Client: The surface my antibody Fv covers is a helix, with neighbouring strands and loops, on an acetyltransferase (GNAT) domain-containing protein from Paenibacillus.

The target sequence is: MKPKWAVVLMSRLIKHAELHEAGIVLLTIREAFQEFEGKLIPQSGALRETEASIRGEIAEGGGAVIVWDGAEPIGAAVYSFKDSYLYIGRVSVKPAWRGKGIGREIMAYLEGFAVDSGCSETEVGVRLSIPGNVNFYAGMQYEVREHLFYPEGTDSWYVMRKRIV

The starting design is: VH: DVKLVESGGGLVKLGGSLKLSCAASGFTVYYYRMSWVRQTPEKRLELVAVILAVRGKTYYPDTVKGRFTISRDNAQNTLYLQMSSLKSEDTALYYCARYTPGPDGYMDYWGQGTTLTVSS VL: DVVMTQTPLSLPVSLGDQASISCRSSQSLLLSNGNTVLHWYLQKPGQSPKLLIYKVSNRASGVPDRFSGSGSGTDFTLKISRVEAEDLGVYFCSQTLLFNTTFGGGTKLEIK

In silico complex, binder last:
Amino acid sequence: MKPKWAVVLMSRLIKHAELHEAGIVLLTIREAFQEFEGKLIPQSGALRETEASIRGEIAEGGGAVIVWDGAEPIGAAVYSFKDSYLYIGRVSVKPAWRGKGIGREIMAYLEGFAVDSGCSETEVGVRLSIPGNVNFYAGMQYEVREHLFYPEGTDSWYVMRKRIV
Amino acid sequence: DVKLVESGGGLVKLGGSLKLSCAASGFTVYYYRMSWVRQTPEKRLELVAVILAVRGKTYYPDTVKGRFTISRDNAQNTLYLQMSSLKSEDTALYYCARYTPGPDGYMDYWGQGTTLTVSS
Amino acid sequence: DVVMTQTPLSLPVSLGDQASISCRSSQSLLLSNGNTVLHWYLQKPGQSPKLLIYKVSNRASGVPDRFSGSGSGTDFTLKISRVEAEDLGVYFCSQTLLFNTTFGGGTKLEIK
Repeated sequence: MKPKWAVVLMSRLIKHAELHEAGIVLLTIREAFQEFEGKLIPQSGALRETEASIRGEIAEGGGAVIVWDGAEPIGAAVYSFKDSYLYIGRVSVKPAWRGKGIGREIMAYLEGFAVDSGCSETEVGVRLSIPGNVNFYAGMQYEVREHLFYPEGTDSWYVMRKRIV
Repeated sequence: DVKLVESGGGLVKLGGSLKLSCAASGFTVYYYRMSWVRQTPEKRLELVAVILAVRGKTYYPDTVKGRFTISRDNAQNTLYLQMSSLKSEDTALYYCARYTPGPDGYMDYWGQGTTLTVSS
Repeated sequence: DVVMTQTPLSLPVSLGDQASISCRSSQSLLLSNGNTVLHWYLQKPGQSPKLLIYKVSNRASGVPDRFSGSGSGTDFTLKISRVEAEDLGVYFCSQTLLFNTTFGGGTKLEIK
């Protein structure tokens, strides 16, 4: 059995971002998506976010979450409400923290939050040129609802949804 | 530390109105399902109102629907129960309670309660 | 509404006895995610209800292991293996299907 001090070192918390934390959300998203700069055509919308765009999301009835390891932000996502579903976007885990299930923790947290907010589904957009992303969401029972193409014809994405009630 | 403190109870005549408050600390009310539960003099527990997170959809049992309104003030982190057309059967100790997140949520924290007495 | 029926309504015991409380729901409490939304609360004299057991068998923080919950579908049981004075009070079962939480009628655990 591992020492008890090792268990204490894995204290992660997911919290909704307050308006003044928009910069932390932005920097976390940028750090997570930086590896795609110059590699996706068109460029990821995550890399076009600004502090103002994140503040707008938080202030206008949507929001963001930050995953904290102590005082260190290690992951983030943004969300917005539609009629019957919660859209979840910019799901971000800092590269040094990947492979530890944090992306699944973010999704599970927001799925529970969506239920508490009266939604019947959650939705993600999944870019096909990023390897493994479709399988990641399919493994969490997300199902493809629509296949959409960028105007440049260089890439496409799935609209994927999960029934949460 | 999560804490819920109810206030505003008192003695009210049949047909009267009263507004209860629940001050919350240690969490943000806006992001949680919240409820009012009453305990009758016979010690039975009854849900009387629920408000959902964020968009604030509300639910009421038929016994109070149309007479009770749950609401919240996010700036003050406070939950309210506005009661009107009060009946003798509304006499109870009123608690506010928080649900844990998600579809399998349960009430994990309760306040100490505030008493409403409806006089005939 | 989901009706929750507790038996017995009163349970007189001696300290050190085993105690058993039954709760039955008018419909299954199993969600599609595999969780069963049946919970137990203890209300000690002069206090508000406090969570004891959640989702059938999970002890809340600080609840001693002499408390155990079991059951499935519509039939549930709370057991106390050795009753202590701090266990006295009223026990309520509760269900949280949908947005309409309901409670059992309560079981008063008291000294003979």

Consultant: The structures are models, and every verdict on whether binding rises, falls or holds is computed rather than measured. Numbering is sequential along each chain. Binder residues carry VH or VL, and the rest are the target's.

Client: The first step is VH Pro101Tyr + VL Leu38Phe + VL Asn58Asp + VL Thr96Lys. How does it fare?

Consultant: It scores far above the start and becomes the working design. In CDR-H3, VH Pro101 only grazes Asp116, whereas tyrosine hydrogen-bonds to His16 and lies against Tyr109, Gly112, Phe113 and Asp116. VL Lys96 brushes Asp116, and the other two make no lasting contact. A ring covering the helix is the likeliest cause, though no mutation is isolated.

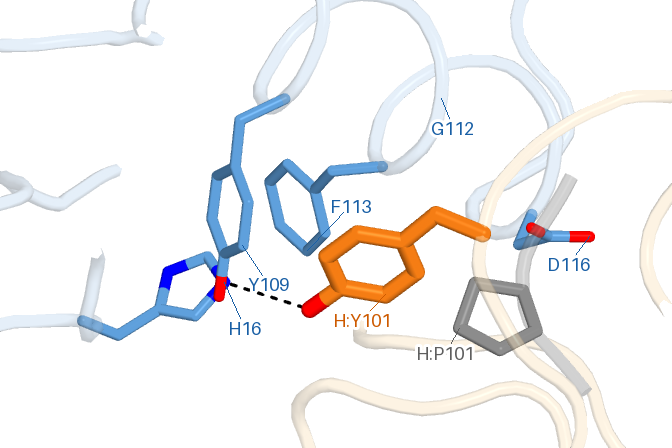
VH Pro101Tyr beside His16, Tyr109, Phe113 and Asp116, with the old side chain gray, the new one orange and target residues blue. Here and below, any dashes link polar atoms that lie close in one sampled model; a bond that most other predictions lack is treated as absent in the text.

Client: What about VH Arg55Lys?

Consultant: It is predicted to be neutral, so arginine stays. This CDR-H2 arginine hydrogen-bonds to the backbone of Lys82, Asp83 and Ser117, while lysine merely skims the first two. Those bonds seem dispensable, at least with the positive charge kept.

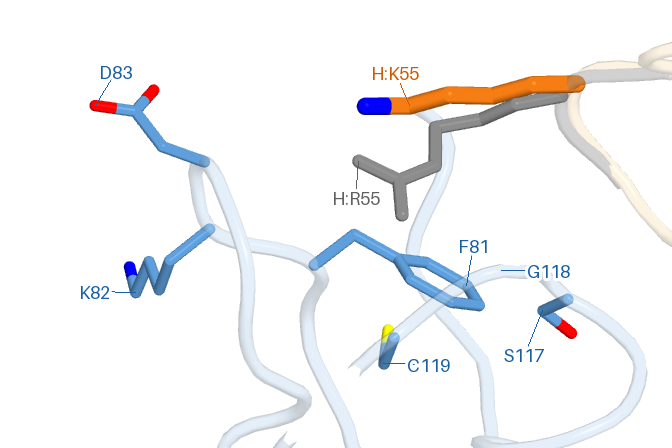
VH Arg55Lys near Lys82, Asp83 and Ser117.

Client: And VH Val54Pro + VH Pro103Glu + VL Asp58Asn + VL Lys96Asp?

Consultant: That scores far below the working design, with no reliable pose to inspect. Beforehand, VH Val54 rests on Phe81 and Phe113, and VH Pro103 on Val115. Proline could distort CDR-H2, and new acids near Asp116 could be repelled, but the causes cannot be separated.

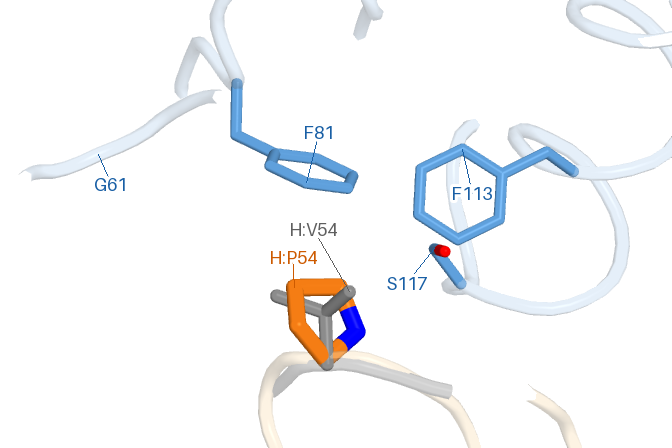
VH Val54Pro near Phe81, Phe113 and Ser117.

Client: How about VH Arg33Phe + VH Leu52Lys + VH Ala53Gln + VH Tyr101Leu?

Consultant: Predicted binding is far weaker, and the placement is uncertain. Phenylalanine cannot reproduce the salt bridge from VH Arg33 in CDR-H1 to Asp116, nor leucine the bond from VH Tyr101 to His16. Glutamine may also crowd the spot where the backbones of VH Ala53 and Asp116 hydrogen-bond. Any of the four might contribute.

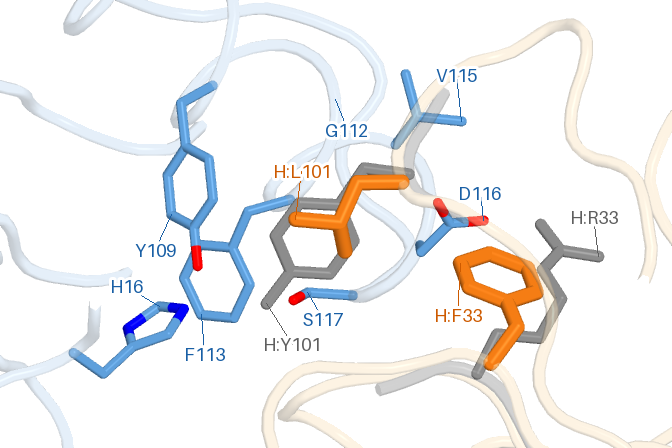
VH Tyr101Leu and VH Arg33Phe laid onto the earlier pose, near His16, Phe113 and Asp116.

Client: What does VH Pro103Arg do?

Consultant: It is predicted to bind more weakly. Arginine keeps proline's contact with Val115 and adds Val165, while VH Ala53 loses Phe113. A long, charged side chain may be a poor match for two valines.

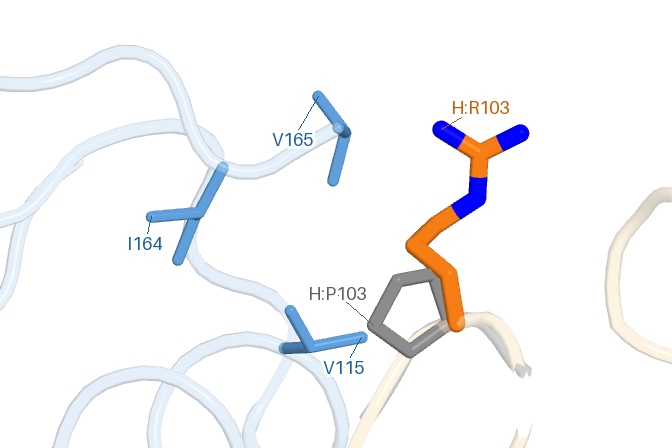
VH Pro103Arg beside Val115, Ile164 and Val165.

Client: Next is VH Tyr101Phe + VH Pro103Val.

Consultant: The pair scores far below the working design and yields no trustworthy pose. Phenylalanine lacks the hydroxyl that can bond to His16, and valine removes proline's constraint on the loop beside Val115. This step alone cannot say which matters.

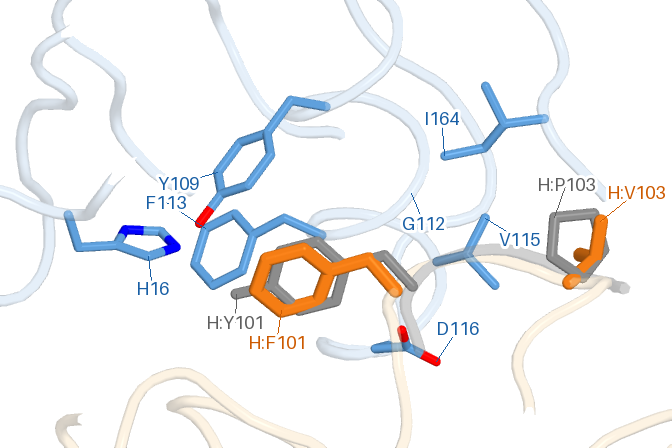
VH Tyr101Phe and VH Pro103Val near His16, Phe113 and Val115.

Client: What about VH Arg33Lys alone?

Consultant: It is predicted to be strongly deleterious. Lysine still touches Asp116, but the salt bridge disappears, as does the bond from VH Arg55 to Lys82. Charge alone seems insufficient: arginine's reach and forked guanidinium group probably suit this carboxylate.

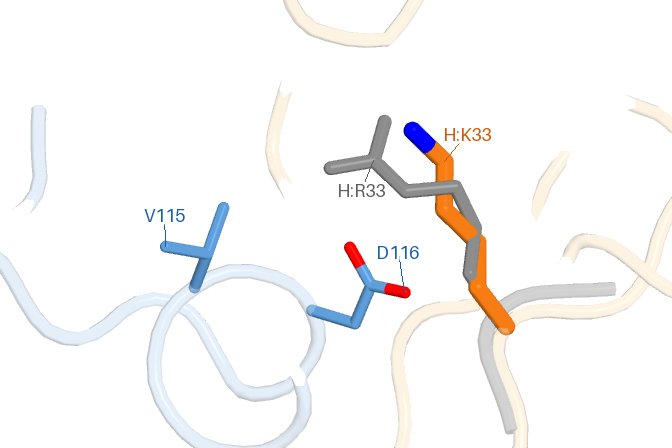
VH Arg33Lys beside Val115 and Asp116.

Client: And VH Thr28Val + VH Tyr32Gly + VH Arg33Lys + VH Ala53Tyr?

Consultant: Predicted binding is far weaker, with no dependable pose. VH Thr28 and VH Tyr32 start out only grazing Glu18 and Tyr109, respectively, while VH Ala53 sits close against the helix, where tyrosine may not fit. The lysine is costly on its own, so the other three cannot be judged.

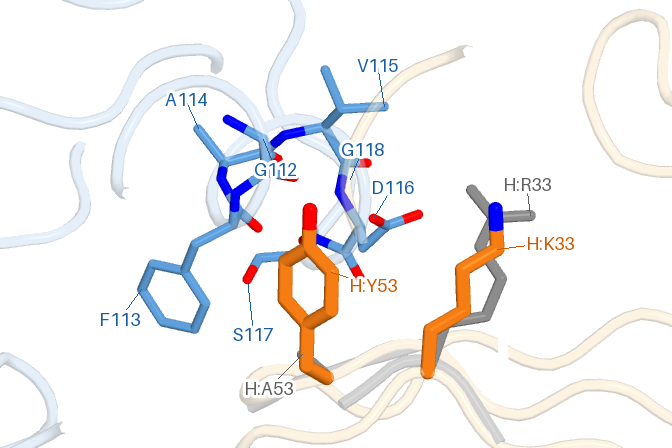
VH Ala53Tyr and VH Arg33Lys laid onto the earlier pose, near Phe113, Asp116 and Ser117.

Client: How does VH Tyr32His + VH Pro103Val do?

Consultant: It is predicted to bind more tightly and becomes the working design. Histidine gives up the faint contact with Tyr109, and VH Ala53 loses Phe113, but valine touches both Val115 and Val165. That compact hydrophobic match may help, although histidine could share the credit. Since valine is tolerated here, suspicion for the earlier pair falls on VH Tyr101Phe.

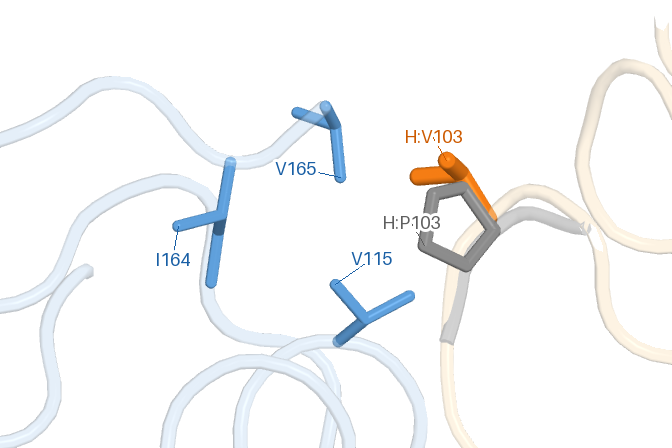
VH Pro103Val beside Val115, Ile164 and Val165.

Client: What about VH Tyr31Phe + VH Thr100Ile?

Consultant: This scores far below the working design. Phenylalanine keeps tyrosine's contacts with His16 and Phe113, and isoleucine, like threonine, only brushes Asp116. VH Val103 loses Val165, while VH Ala53 gains packing on Asp116 and VL Ser32 bonds to the Val165 backbone. These shifts do not readily explain so large a drop.

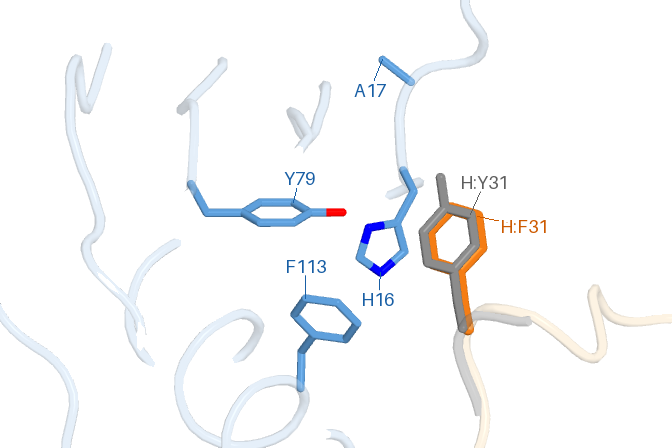
VH Tyr31Phe near His16, Tyr79 and Phe113.

Client: And VL Leu97Asn?

Consultant: It is predicted to be beneficial and joins the working design. Neither residue at this CDR-L3 position holds a contact with the target, so the interface offers no explanation. An indirect effect on the loop is possible.

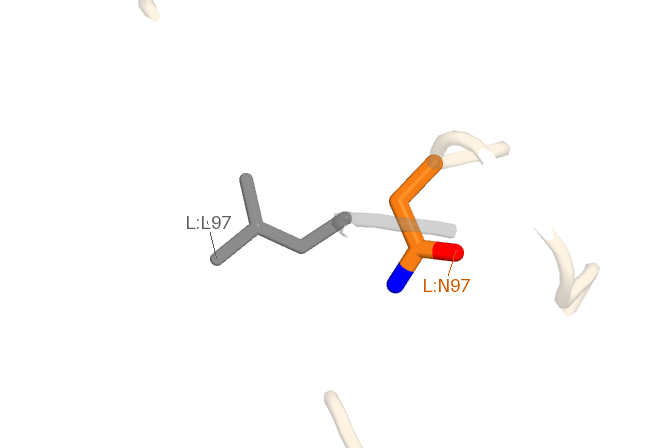
VL Leu97Asn, with no target residue close enough to be drawn.

Client: What happens with VH Leu52Arg?

Consultant: Predicted binding is much weaker. Leucine lightly touches Asp116 and Gly118, and arginine presses on Gly118. Perhaps a long cation is awkward so near the VH Arg33 salt bridge, but the contacts do not establish that.

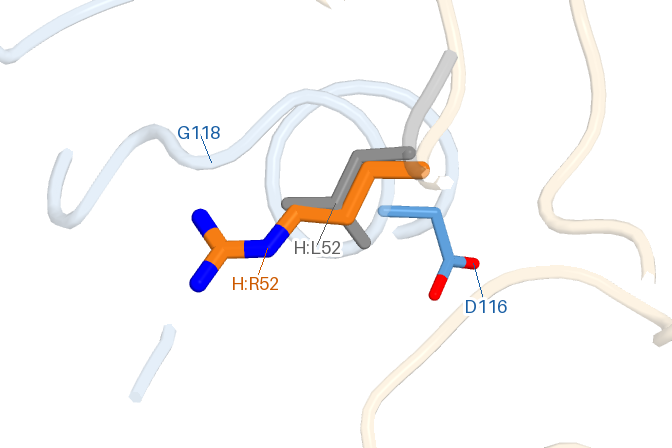
VH Leu52Arg beside Asp116 and Gly118.

Client: What about VH Tyr31Phe by itself?

Consultant: It scores level with the working design, which keeps tyrosine. Either ring lies against His16 and Phe113, so this hydroxyl seems unnecessary. That points to VH Thr100Ile in the earlier pair, though the background now differs at VL position 97.

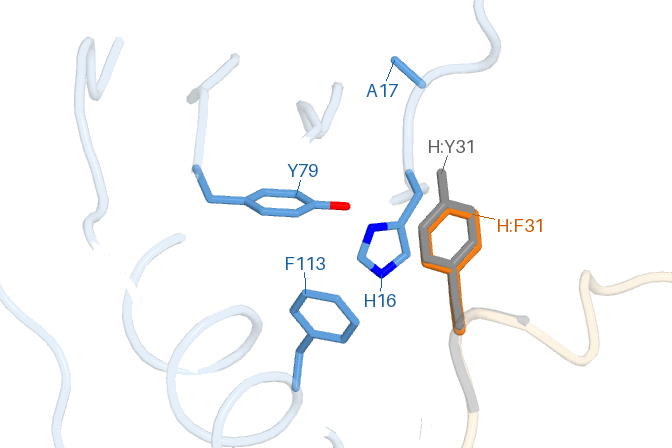
VH Tyr31Phe beside His16, Ala17 and Phe113.

Client: And VH Val103Asn?

Consultant: Predicted binding is about unchanged, and valine stays. Asparagine keeps Val115 and trades the Val165 contact for a hydrogen bond to the Ile164 backbone. The site apparently accepts a compact polar residue as well as a hydrophobic one.

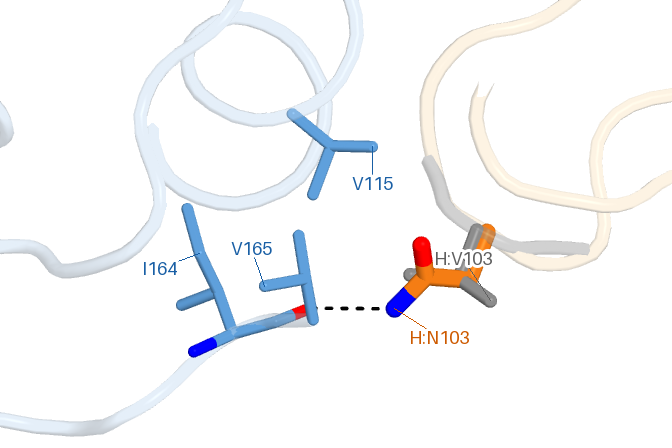
VH Val103Asn beside Val115, Ile164 and Val165.

Client: How about VH Tyr101Arg?

Consultant: It is predicted to bind far more weakly. Arginine still covers Tyr109, Gly112 and Phe113, but loses the His16 bond and the Asp116 contact. The backbone bond between VH Gly102 and Gly112 also goes. Tyrosine's rigid ring and hydroxyl probably both grip the target and position the loop.

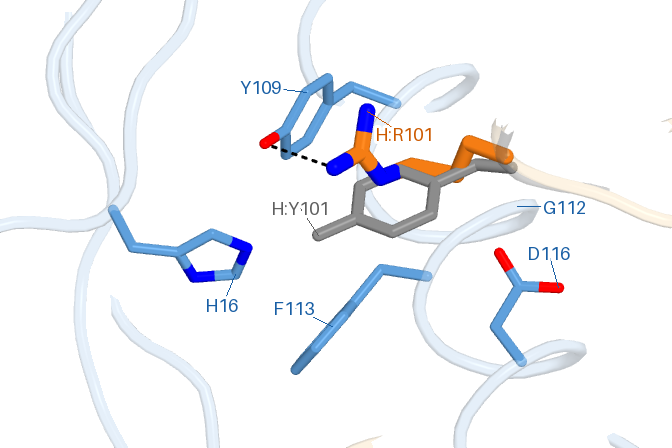
VH Tyr101Arg near His16, Tyr109, Phe113 and Asp116.

Client: What of VH Arg33His + VL Ser61Gly?

Consultant: The combination is predicted to be strongly deleterious, and its pose is unresolved. Histidine is shorter than arginine and mostly uncharged, so a lost salt bridge to Asp116 is plausible. Glycine also removes the CDR-L2 side chain that touches Val8, and its share is unknown.

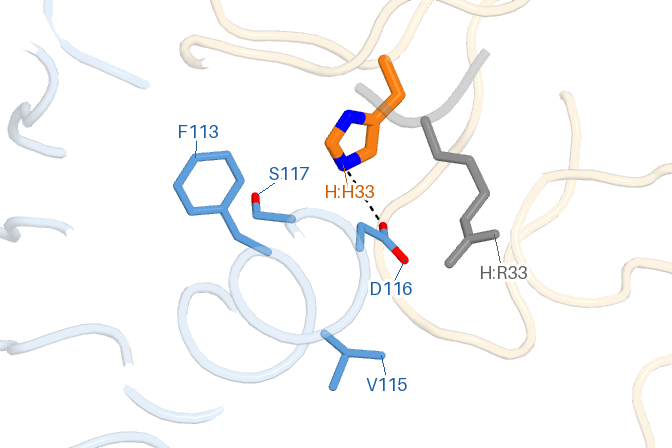
VH Arg33His near Val115, Asp116 and Ser117.

Client: And VH Tyr31Phe + VL Ser61Asp?

Consultant: It scores about the same, so neither mutation is kept. The ring again meets His16 and Phe113, and aspartate touches Val8 as serine does. That contact appears to tolerate a negative charge.

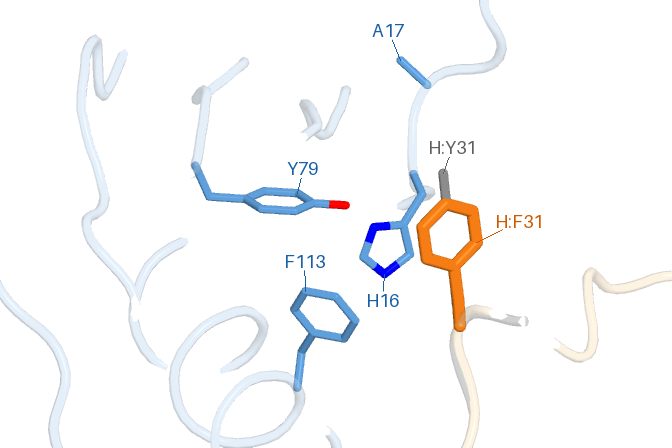
VH Tyr31Phe near His16, Ala17, Tyr79 and Phe113.

Client: Which design is best overall?

Consultant: It is the one carrying VH Tyr32His + VH Pro101Tyr + VH Pro103Val + VL Leu38Phe + VL Asn58Asp + VL Thr96Lys + VL Leu97Asn. It scores far above the start, with a confidently modelled interface.

Its sequence is: VH: DVKLVESGGGLVKLGGSLKLSCAASGFTVYYHRMSWVRQTPEKRLELVAVILAVRGKTYYPDTVKGRFTISRDNAQNTLYLQMSSLKSEDTALYYCARYTYGVDGYMDYWGQGTTLTVSS VL: DVVMTQTPLSLPVSLGDQASISCRSSQSLLLSNGNTVFHWYLQKPGQSPKLLIYKVSDRASGVPDRFSGSGSGTDFTLKISRVEAEDLGVYFCSQKNLFNTTFGGGTKLEIK

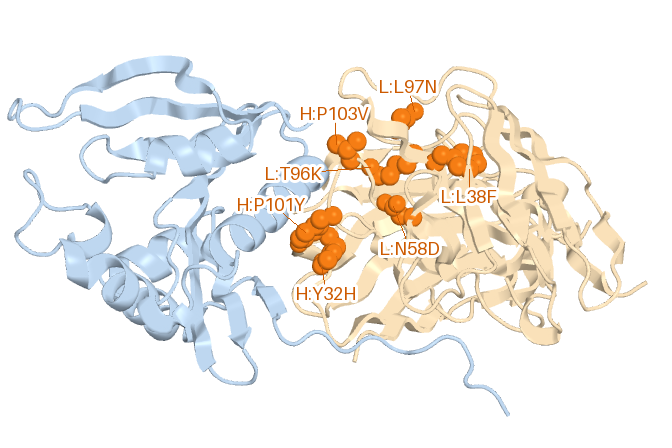
The whole final complex, with the target pale blue, the binder pale orange and side chains that differ from the start as orange spheres.

Client: So what does this target want from a binder?

Consultant: The predictions favor a grip on the helix around Phe113 and Asp116, with arginine at VH 33 for the salt bridge and tyrosine at VH 101 to cover the helix and bond to His16. Either tyrosine or phenylalanine serves at VH 31, valine or asparagine at VH 103, and arginine or lysine at VH 55. Asparagine beats leucine at VL 97, for unclear reasons.

VH Ala53 and VH Gly102 supply backbone hydrogen bonds, VH Val54 meets Phe81 and Phe113, and hydrophobic VL framework residues gather around Trp5, though none of these is tested alone.

The predictions argue against lysine at VH 33, against arginine at VH 52, 101 or 103 and, less directly, against isoleucine at VH 100 and phenylalanine at VH 101.